The binder covered a mostly helical surface of a nucleotidyltransferase family protein from the TACK group of archaea. A helical stretch rich in charged side chains lay beside another bearing leucine, methionine and tyrosines, followed by a loop with an arginine and a valine.

Target sequence: MKRFRLPSEIPIEEYPSPEEFINEAIAIVEGAKERGITLRVIGGMAIYMHSKEYEDLWKRLKRLGAKVFTDIDLAGYSKERDKIAKFLAERGYEVDQRLLMYYGRVRQIYYSDRIPMVEVFLDRLAMNHTIEFKGRLEKDPLTLPLAELLLEKLQIVRMNDKDFKDSIVLLRAHEFGWDDNDKINLEAFKIQGLFDDWGFWYTVTTNLQLLRSKLDEYDIEESHKVVVRSRIDELLKYLNETPKSKKWEKRAKIGTKEKWYNEVEEWH

Starting binder, a nanobody of 116 residues: QLQLVESGGGLVQAGGSLRLSCTASGSIDYAGWFRQGPGKEREFVAYIGSDGTITYYADSVKGRFTISRDNAKNTLYLQMNSLKSEDTAVYYCAAESLSNIGKNVWGKGTRVTVSS

Modelled complex:
């Protein structure tokens, strides 16, 4: 049985460059499209793809360099999972067979000698909170839309340093708006249920407040901090002022007395 | 409640062939075969997607075993050719649980003994 090396086991001289990761991610998305398969890049790579003009900011945050990417994370639809598996096999990827039998409806993991790992999330990201893909993957040709990329980070109950940095760059590089054309679409927060699900809203607003307070810890230009701080305030105002459902209001009365998020299952 | 029943196990001489069947009480999505040899842990054998166009095999059985399905009969098959003594095991059918993500439904198993 072929054993694939972990990113930590690959010498830097053999490790794919960030450009190689990005080029393969694009080739996967475009190749899938030619077969009528919907795949979209998610995660920090997608955020980087939308903010390349802020390379000085990425460098100051120390989010560029060797081994910055360890995998290609993709979003897709479970109804297409057979076609996705066949397509990735044709590109030289081998599926994690142990996970396929248990989780293949919702998540698939692939390995190769070129790109160490490709993960495919199907229909939704079910992490501390859930981000639904239905109707959203079609809004951008390469990635999950910007609002969902931001939510992917802000739904993490215990954000790490990389998550804060990715959020900073996304908020610096993009304005809010009411469509998905190079904007953080404010309607997406309603679509994803933040005004019906108090727990999701609470995690996101708490993380925005924490990010705002941590900005001065980062060695970046004040002009970037001013813009990011202003956009955090704008988003918090929107999230606080938008009317909430009765379901949201009932759950809000309980608050943090009950767990408001799901524990993330470790898959390895 | 989905139920899986294996059949077709038995005693066979090395080099011989045997065909296992797994009949489900209802529709099955992704499904496969596992086996457990004497004194060993249960191991993956073969896996098949919902329409049969995607198949995967353990390295130890590639080229000798063929998984297939008949969705009209809710039945999964494992054709085992060129059998070896190390193929001796209880063979289990497994299918995704549609109601419980991350869990499989298992059959009771069927015994295959390969004699030299």
């Amino acid at each position: 049985m072929k054993r694939f090396r972990l990113p930590s086991e690959i010498p830097i001289e053999e490790y794919p460059s960030p450009e190689e990761f990005i080029n393969e991610a694009i080739a996967i998305v475009e190749g899938a499209k030619e077969r009528g398969i919907t795949l979209r890049v998610i995660g920090g790579m997608a955020i980087y793809m939308h903010s390349k003009e802020y390379e000085d900011l990425w460098k100051r945050l120390k989010r560029l360099g060797a081994k910055v990417f360890t995998d290609i994370d993709l979003a897709g639809y479970s109804k297409e999972r057979d076609k996705i598996a066949k397509f990735l096999a044709e590109r030289g990827y081998e599926v994690d067979q142990r996970l396929l039998m248990y989780y293949g409806r919702v998540r698939q993991i692939y390995y190769s000698d070129r790109i160490p790992m490709v993960e495919v999330f199907l229909d939704r990201l079910a992490m501390n909170h859930t981000i639904e893909f239905k109707g959203r993957l079609e809004k951008d040709p390469l990635t999950l839309p910007l609002a969902e990329l931001l939510l992917e980070k802000l739904q993490i109950v215990r954000m790490n340093d990389k998550d804060f940095k990715d959020s900073i760059v996304l908020l610096r590089a993009h304005e809010f708006g009411w469509d998905d054309n190079d904007k953080i679409n404010l309607e997406a927060f309603k679509i994803q249920g933040l005004f019906d699900d108090w727990g999701f809203w609470y995690t996101v607003t708490t993380n925005l407040q924490l990010l705002r307070s941590k900005l001065d810890e980062y060695d970046i230009e004040e002009s970037h901090k001013v813009v990011v701080r202003s956009r955090i305030d704008e988003l918090l105002k929107y999230l606080n002022e938008t009317p909430k459902s009765k379901k949201w209001e009932k759950r809000a009365k309980i608050g943090t007395k009950e767990k408001w998020y799901n524990e993330v299952e470790e898959w390895h | 409640q989905l139920q899986l029943v294996e059949s077709g196990g038995g005693l066979v001489q090395a080099g011989g062939s045997l065909r296992l069947s797994c009949t489900a009480s209802g529709s099955i999505d992704y499904a496969g075969w596992f086996r457990q040899g004497p004194g060993k842990e249960r191991e993956f054998v073969a896996y098949i997607g919902s329409d049969g166009t995607i198949t995967y095999y353990a390295d130890s059985v590639k080229g000798r075993f063929t998984i297939s399905r008949d969705n009209a009969k809710n039945t999964l098959y494992l054709q085992m050719n060129s059998l070896k003594s190390e193929d001796t095991a209880v063979y289990y059918c497994a299918a995704e649980s549609l109601s419980n993500i991350g869990k499989n439904v298992w059959g009771k198993g069927t015994r295959v003994t390969v004699s030299s």

Numbering runs sequentially along each chain and follows no antibody scheme. All complexes were modelled, and the outcomes drawn from them were predictions rather than measurements. Each design was made from the running best and compared with it.

The first design, Y30H+I54L, was predicted to bind better than the start and became the running best. Binder Y30 had rested against target R81 and D82, hydrogen-bonding to the latter. Histidine lay instead against target M101 and R105 and bonded to the M101 backbone. Leucine at 54 kept the contacts with target D82 and K86 and added A85, while binder T53 gained a hydrogen bond to K86. Some polar contacts were lost elsewhere, and neither substitution could be credited alone.

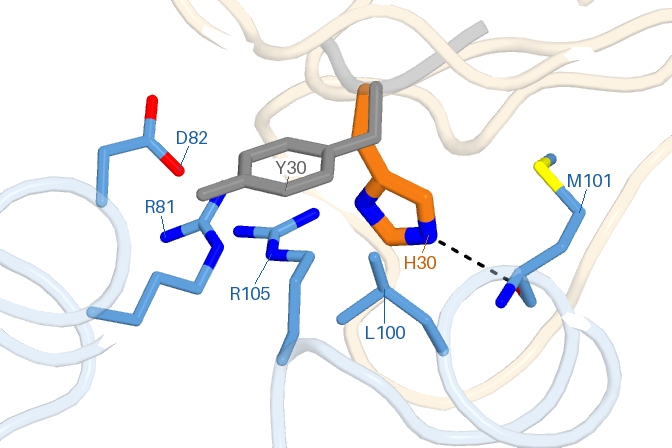
Y30H near target R81, D82, M101 and R105, with the old side chain gray, the new one orange and target residues blue. The close-ups each come from a single predicted structure, whose polar contacts are dashed; the discussion ignores those that don't recur across predictions.

Y47V was far inferior by the score. The tyrosine had lain against target L100 and M101, and with valine the binder could not be placed reliably. A short, branched side chain probably could not reach this hydrophobic patch as the ring had.

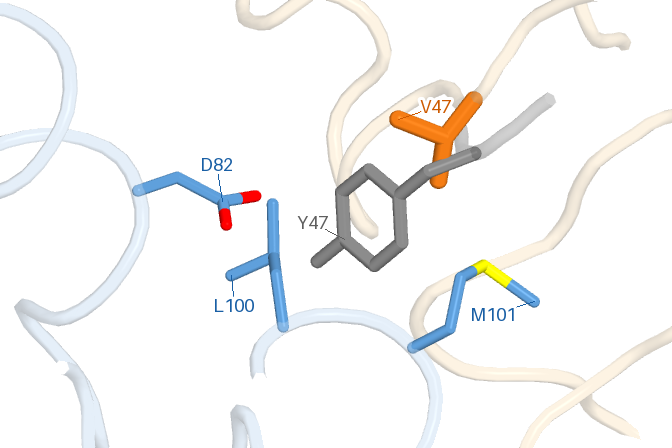
Y47V with target D82, L100 and M101.

T53E+I101W was predicted to weaken binding. Glutamate might have paired with target K86, but it only grazed the lysine, and the threonine's hydrogen bond was gone. Tryptophan met target R105 as isoleucine had, finding no new partner for its bulk. Either substitution could have been responsible.

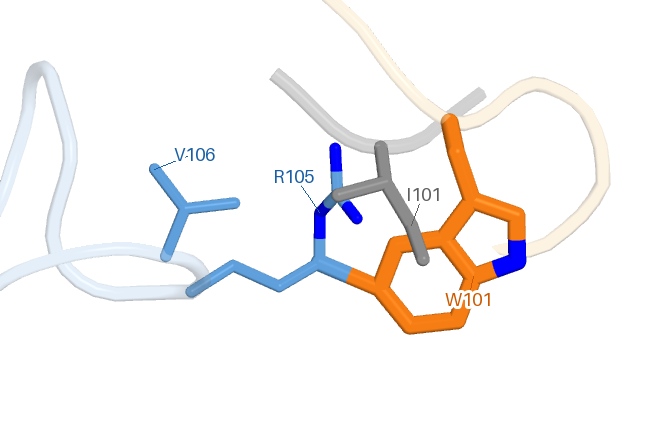
I101W beside target R105 and V106.

With H30N+I101P, predicted binding was about the same, and the running best stood. Asparagine gave up the histidine's contacts with target M101 and R105 for hydrogen bonds to R81 and D82, a pair suited to an amide that both accepts and donates. Proline preserved the contact of position 101 with R105. Opposing effects could have cancelled.

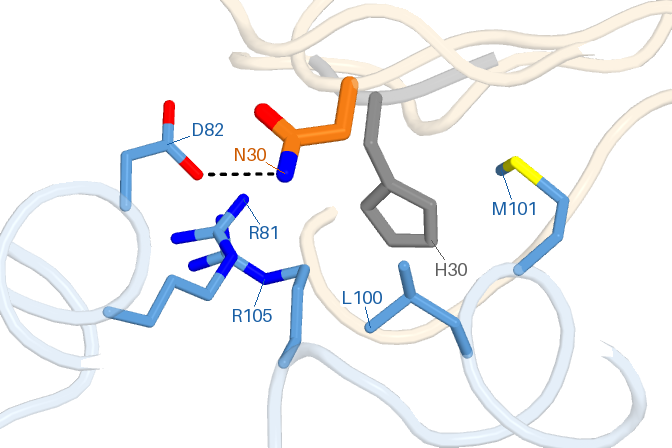
H30N among target R81, D82, M101 and R105.

The model judged H30V less likely to bind. Valine lost the hydrogen bond to the target M101 backbone and scarcely reached R81 and D82, while binder L54 slipped from target A85. New polar contacts from binder S50 and E96 did not compensate. Position 30 seemed to need a side chain capable of hydrogen bonding.

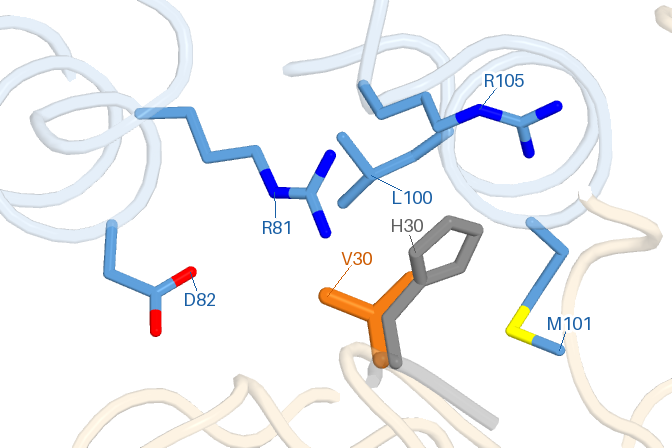
H30V among target R81, D82, M101 and R105.

Y56H was predicted to destabilize the complex. Histidine met the same target residues as tyrosine, V95, Q97 and L100, and the backbone of binder Y57 even gained a hydrogen bond to Q97. The contacts did not explain the result, though a smaller, more polar ring may have covered this largely nonpolar patch less well.

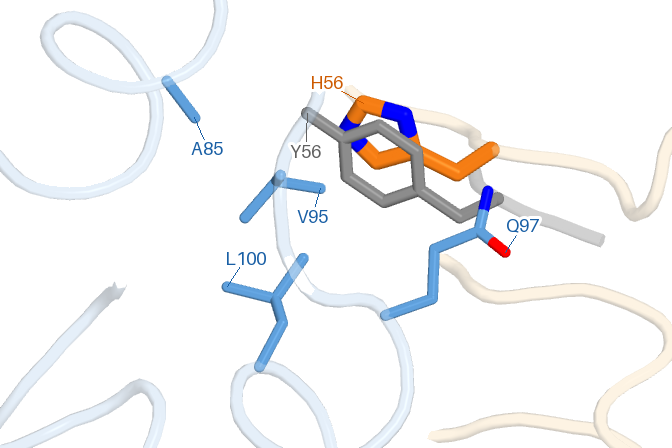
Y56H against target V95, Q97 and L100.

S97V+L98F left the score essentially unchanged and was not kept. Position 97 retained its hydrogen bond to target R105, made through the backbone and so available to valine too. Phenylalanine settled against R105, which leucine had only brushed, and added a backbone hydrogen bond. Binder D29 lost contact with that arginine, perhaps offsetting the gain.

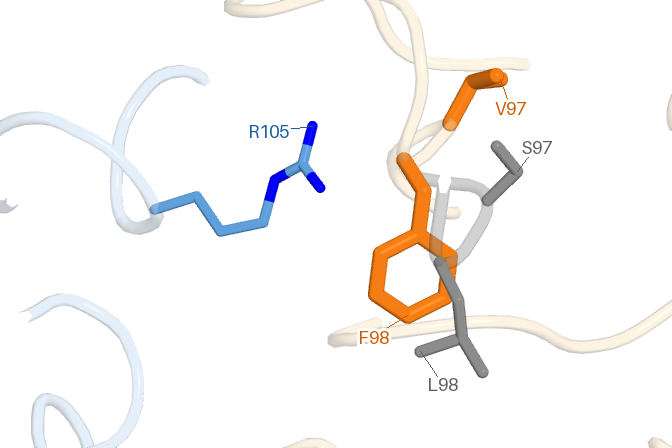
S97V+L98F beside target R105.

G49R was predicted to bind far worse. The glycine had sat just within reach of target D82, but the arginine design yielded no dependable binding arrangement. Despite the opposite charge nearby, there was probably no room for so long a side chain.

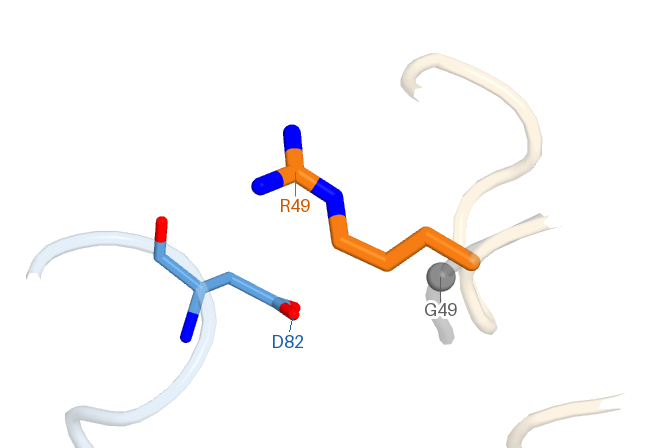
G49R near target D82.

S97D was predicted to strengthen binding and was carried forward. Serine had made a backbone hydrogen bond to target R105, whereas aspartate held no persistent contact. The gains lay further along the binder loop: L98 closed against target R105, I101 reached Y103, and G102 formed a backbone-to-backbone hydrogen bond with Y102. Aspartate may have acted indirectly, by favoring a better-fitting loop shape.

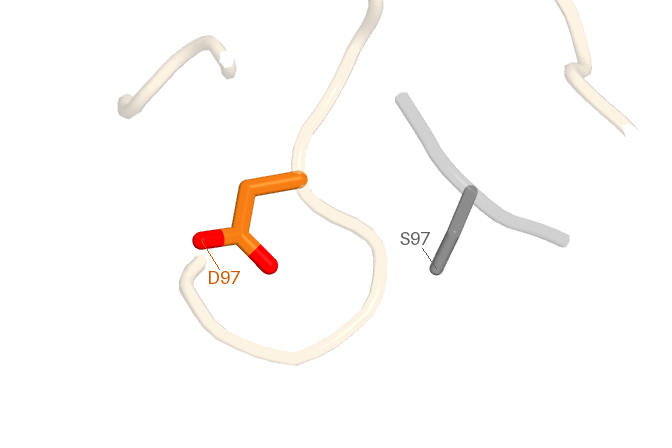
S97D, with the old binder laid onto the new pose and no target residue close enough to draw.

I101V+K103A was about as likely to bind as the running best, by the model, and was set aside. The shorter valine lost the contacts with target Y103 and V106, while position 103 traded a glancing contact with Y102 for one with R105. Binder H30 switched from target M101 to hydrogen bonds with R81 and D82, which may have balanced the loss.

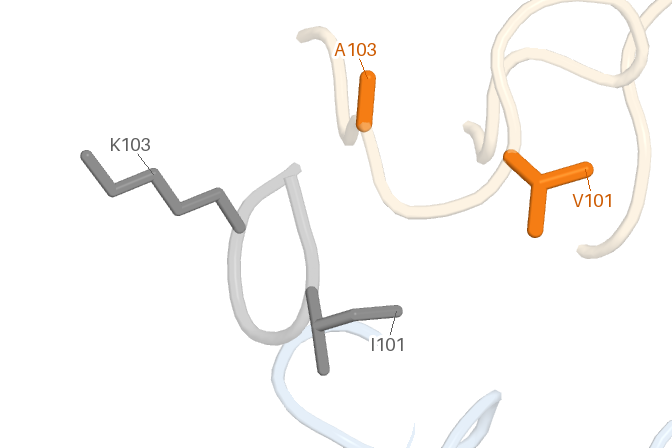
I101V+K103A, with the old binder laid onto the new pose and no target residue close enough to draw.

On its own, I101P was predicted to destabilize the complex greatly. Proline lay against target R105 instead of Y103 and V106, and the backbone bond between binder G102 and target Y102 disappeared. Its rigid ring probably disturbed this loop arrangement. Those contacts had been absent from the running best when proline was tolerated alongside H30N, so there may have been less to lose then.

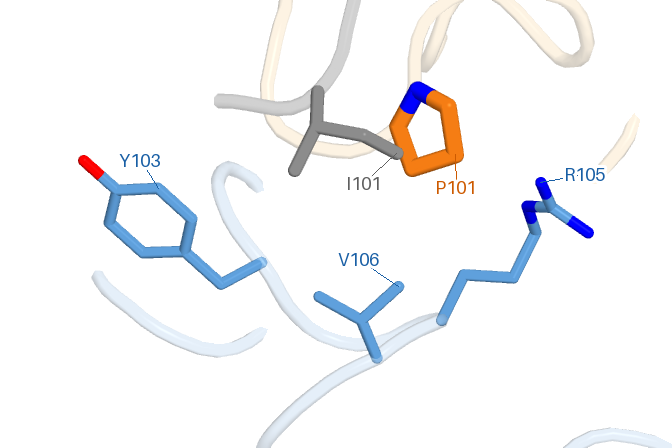
I101P with target Y103, R105 and V106.

D29Q proved superior by the score and became the running best. The aspartate's salt bridge with target R81 was lost, and glutamine found no lasting partner. Binder H30, however, left target M101 to lie against R81 and hydrogen-bond with both R81 and D82. Removing the charge may have freed R81 for the histidine, although a similar shift had accompanied I101V+K103A without a net gain.

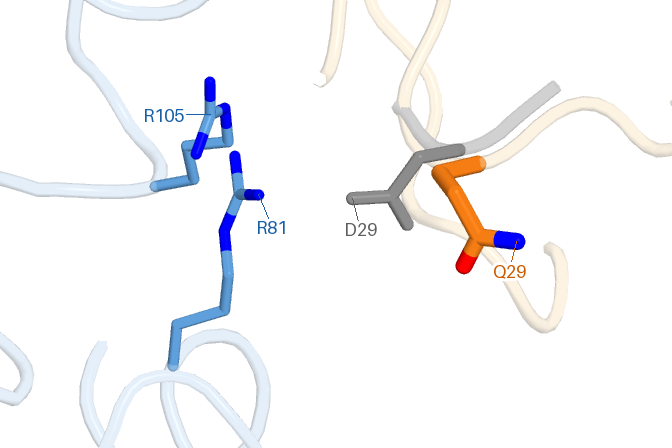
D29Q near target R81 and R105.

Repeated on this new background, I101P was predicted to bind worse. The isoleucine's packing against target Y103 and V106 gave way to faint contacts with Y102, R105 and V106. This time the backbone bond of binder G102 survived, which may explain the smaller penalty.

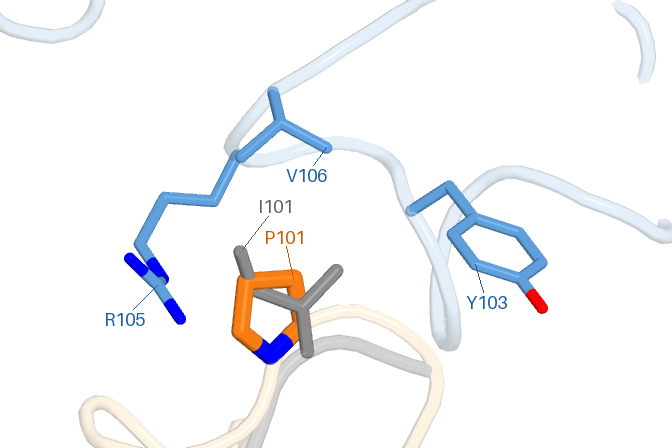
I101P beside target Y103, R105 and V106.

G102D made binding less likely, by the model. The glycine's backbone bond to target Y102 was lost, and aspartate formed nothing stable in its place. Binder L98 also let go of target R105, and H30 lost its hydrogen bond to R81. The loop may have relied on a close approach or backbone geometry that glycine permits most easily.

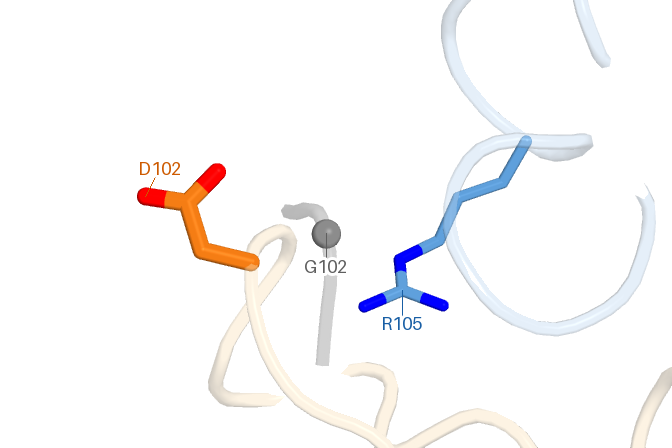
G102D near target R105, with the old binder laid onto the new pose.

L54K+E96Y was predicted to weaken binding severely. Leucine had covered target D82, A85 and K86, and glutamate had formed a salt bridge with R81. With both replaced, no credible placement emerged. Lysine may have been repelled by K86, and tyrosine could not pair by charge with R81, but their effects could not be separated.

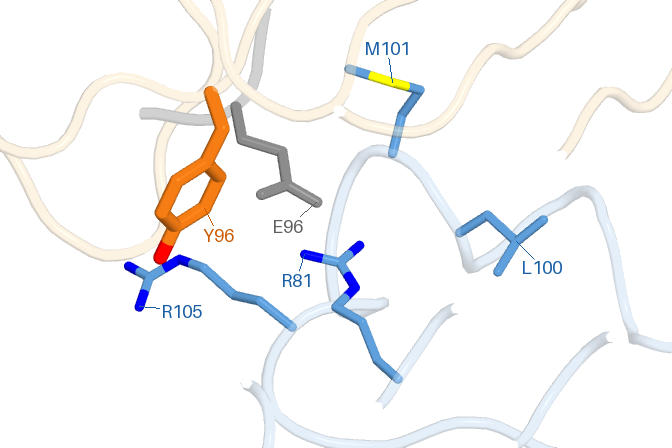
E96Y, with the variant laid onto the earlier design's pose, near target R81, L100, M101 and R105.

The best design overall carried D29Q+Y30H+I54L+S97D. It was predicted to bind far better than the start, with moderate confidence in the modelled interface.

Final sequence: QLQLVESGGGLVQAGGSLRLSCTASGSIQHAGWFRQGPGKEREFVAYIGSDGTLTYYADSVKGRFTISRDNAKNTLYLQMNSLKSEDTAVYYCAAEDLSNIGKNVWGKGTRVTVSS

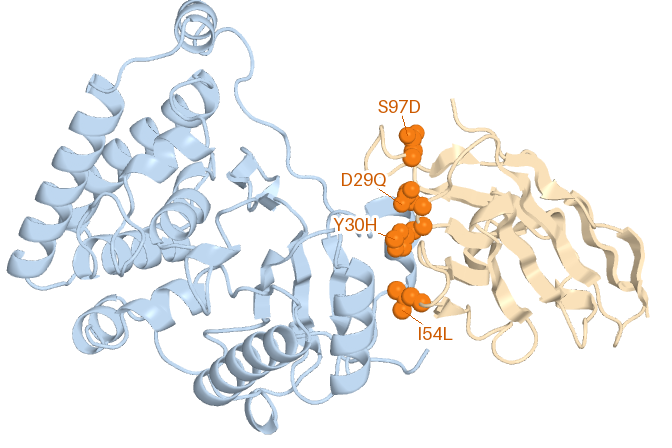
The whole final complex, with the target pale blue, the binder pale orange and side chains that differ from the start as orange spheres.

At the target's charged helix, the predictions favored a hydrogen-bonding side chain at binder position 30, with histidine engaging target R81 and D82. The best design also paired binder E96 with R81, bonded T53 to K86 and laid L54 across D82, A85 and K86, though none of these was tested alone. Over the target's hydrophobic patch of V95, L100 and M101, the predictions favored the large aromatic rings of binder Y47 and Y56. Along target Y102 to V106, they favored a binder loop with a bulky nonpolar residue at 98, isoleucine at 101 and glycine at 102. Aspartate at 97 and neutral glutamine at 29 seemed to help through their neighbors. The substitutions to avoid were valine at 30, smaller replacements for the tyrosines at 47 and 56, large or charged residues in place of G49 and G102, proline at 101 once the loop lay against target Y103 and V106, and the pairs T53E+I101W and L54K+E96Y.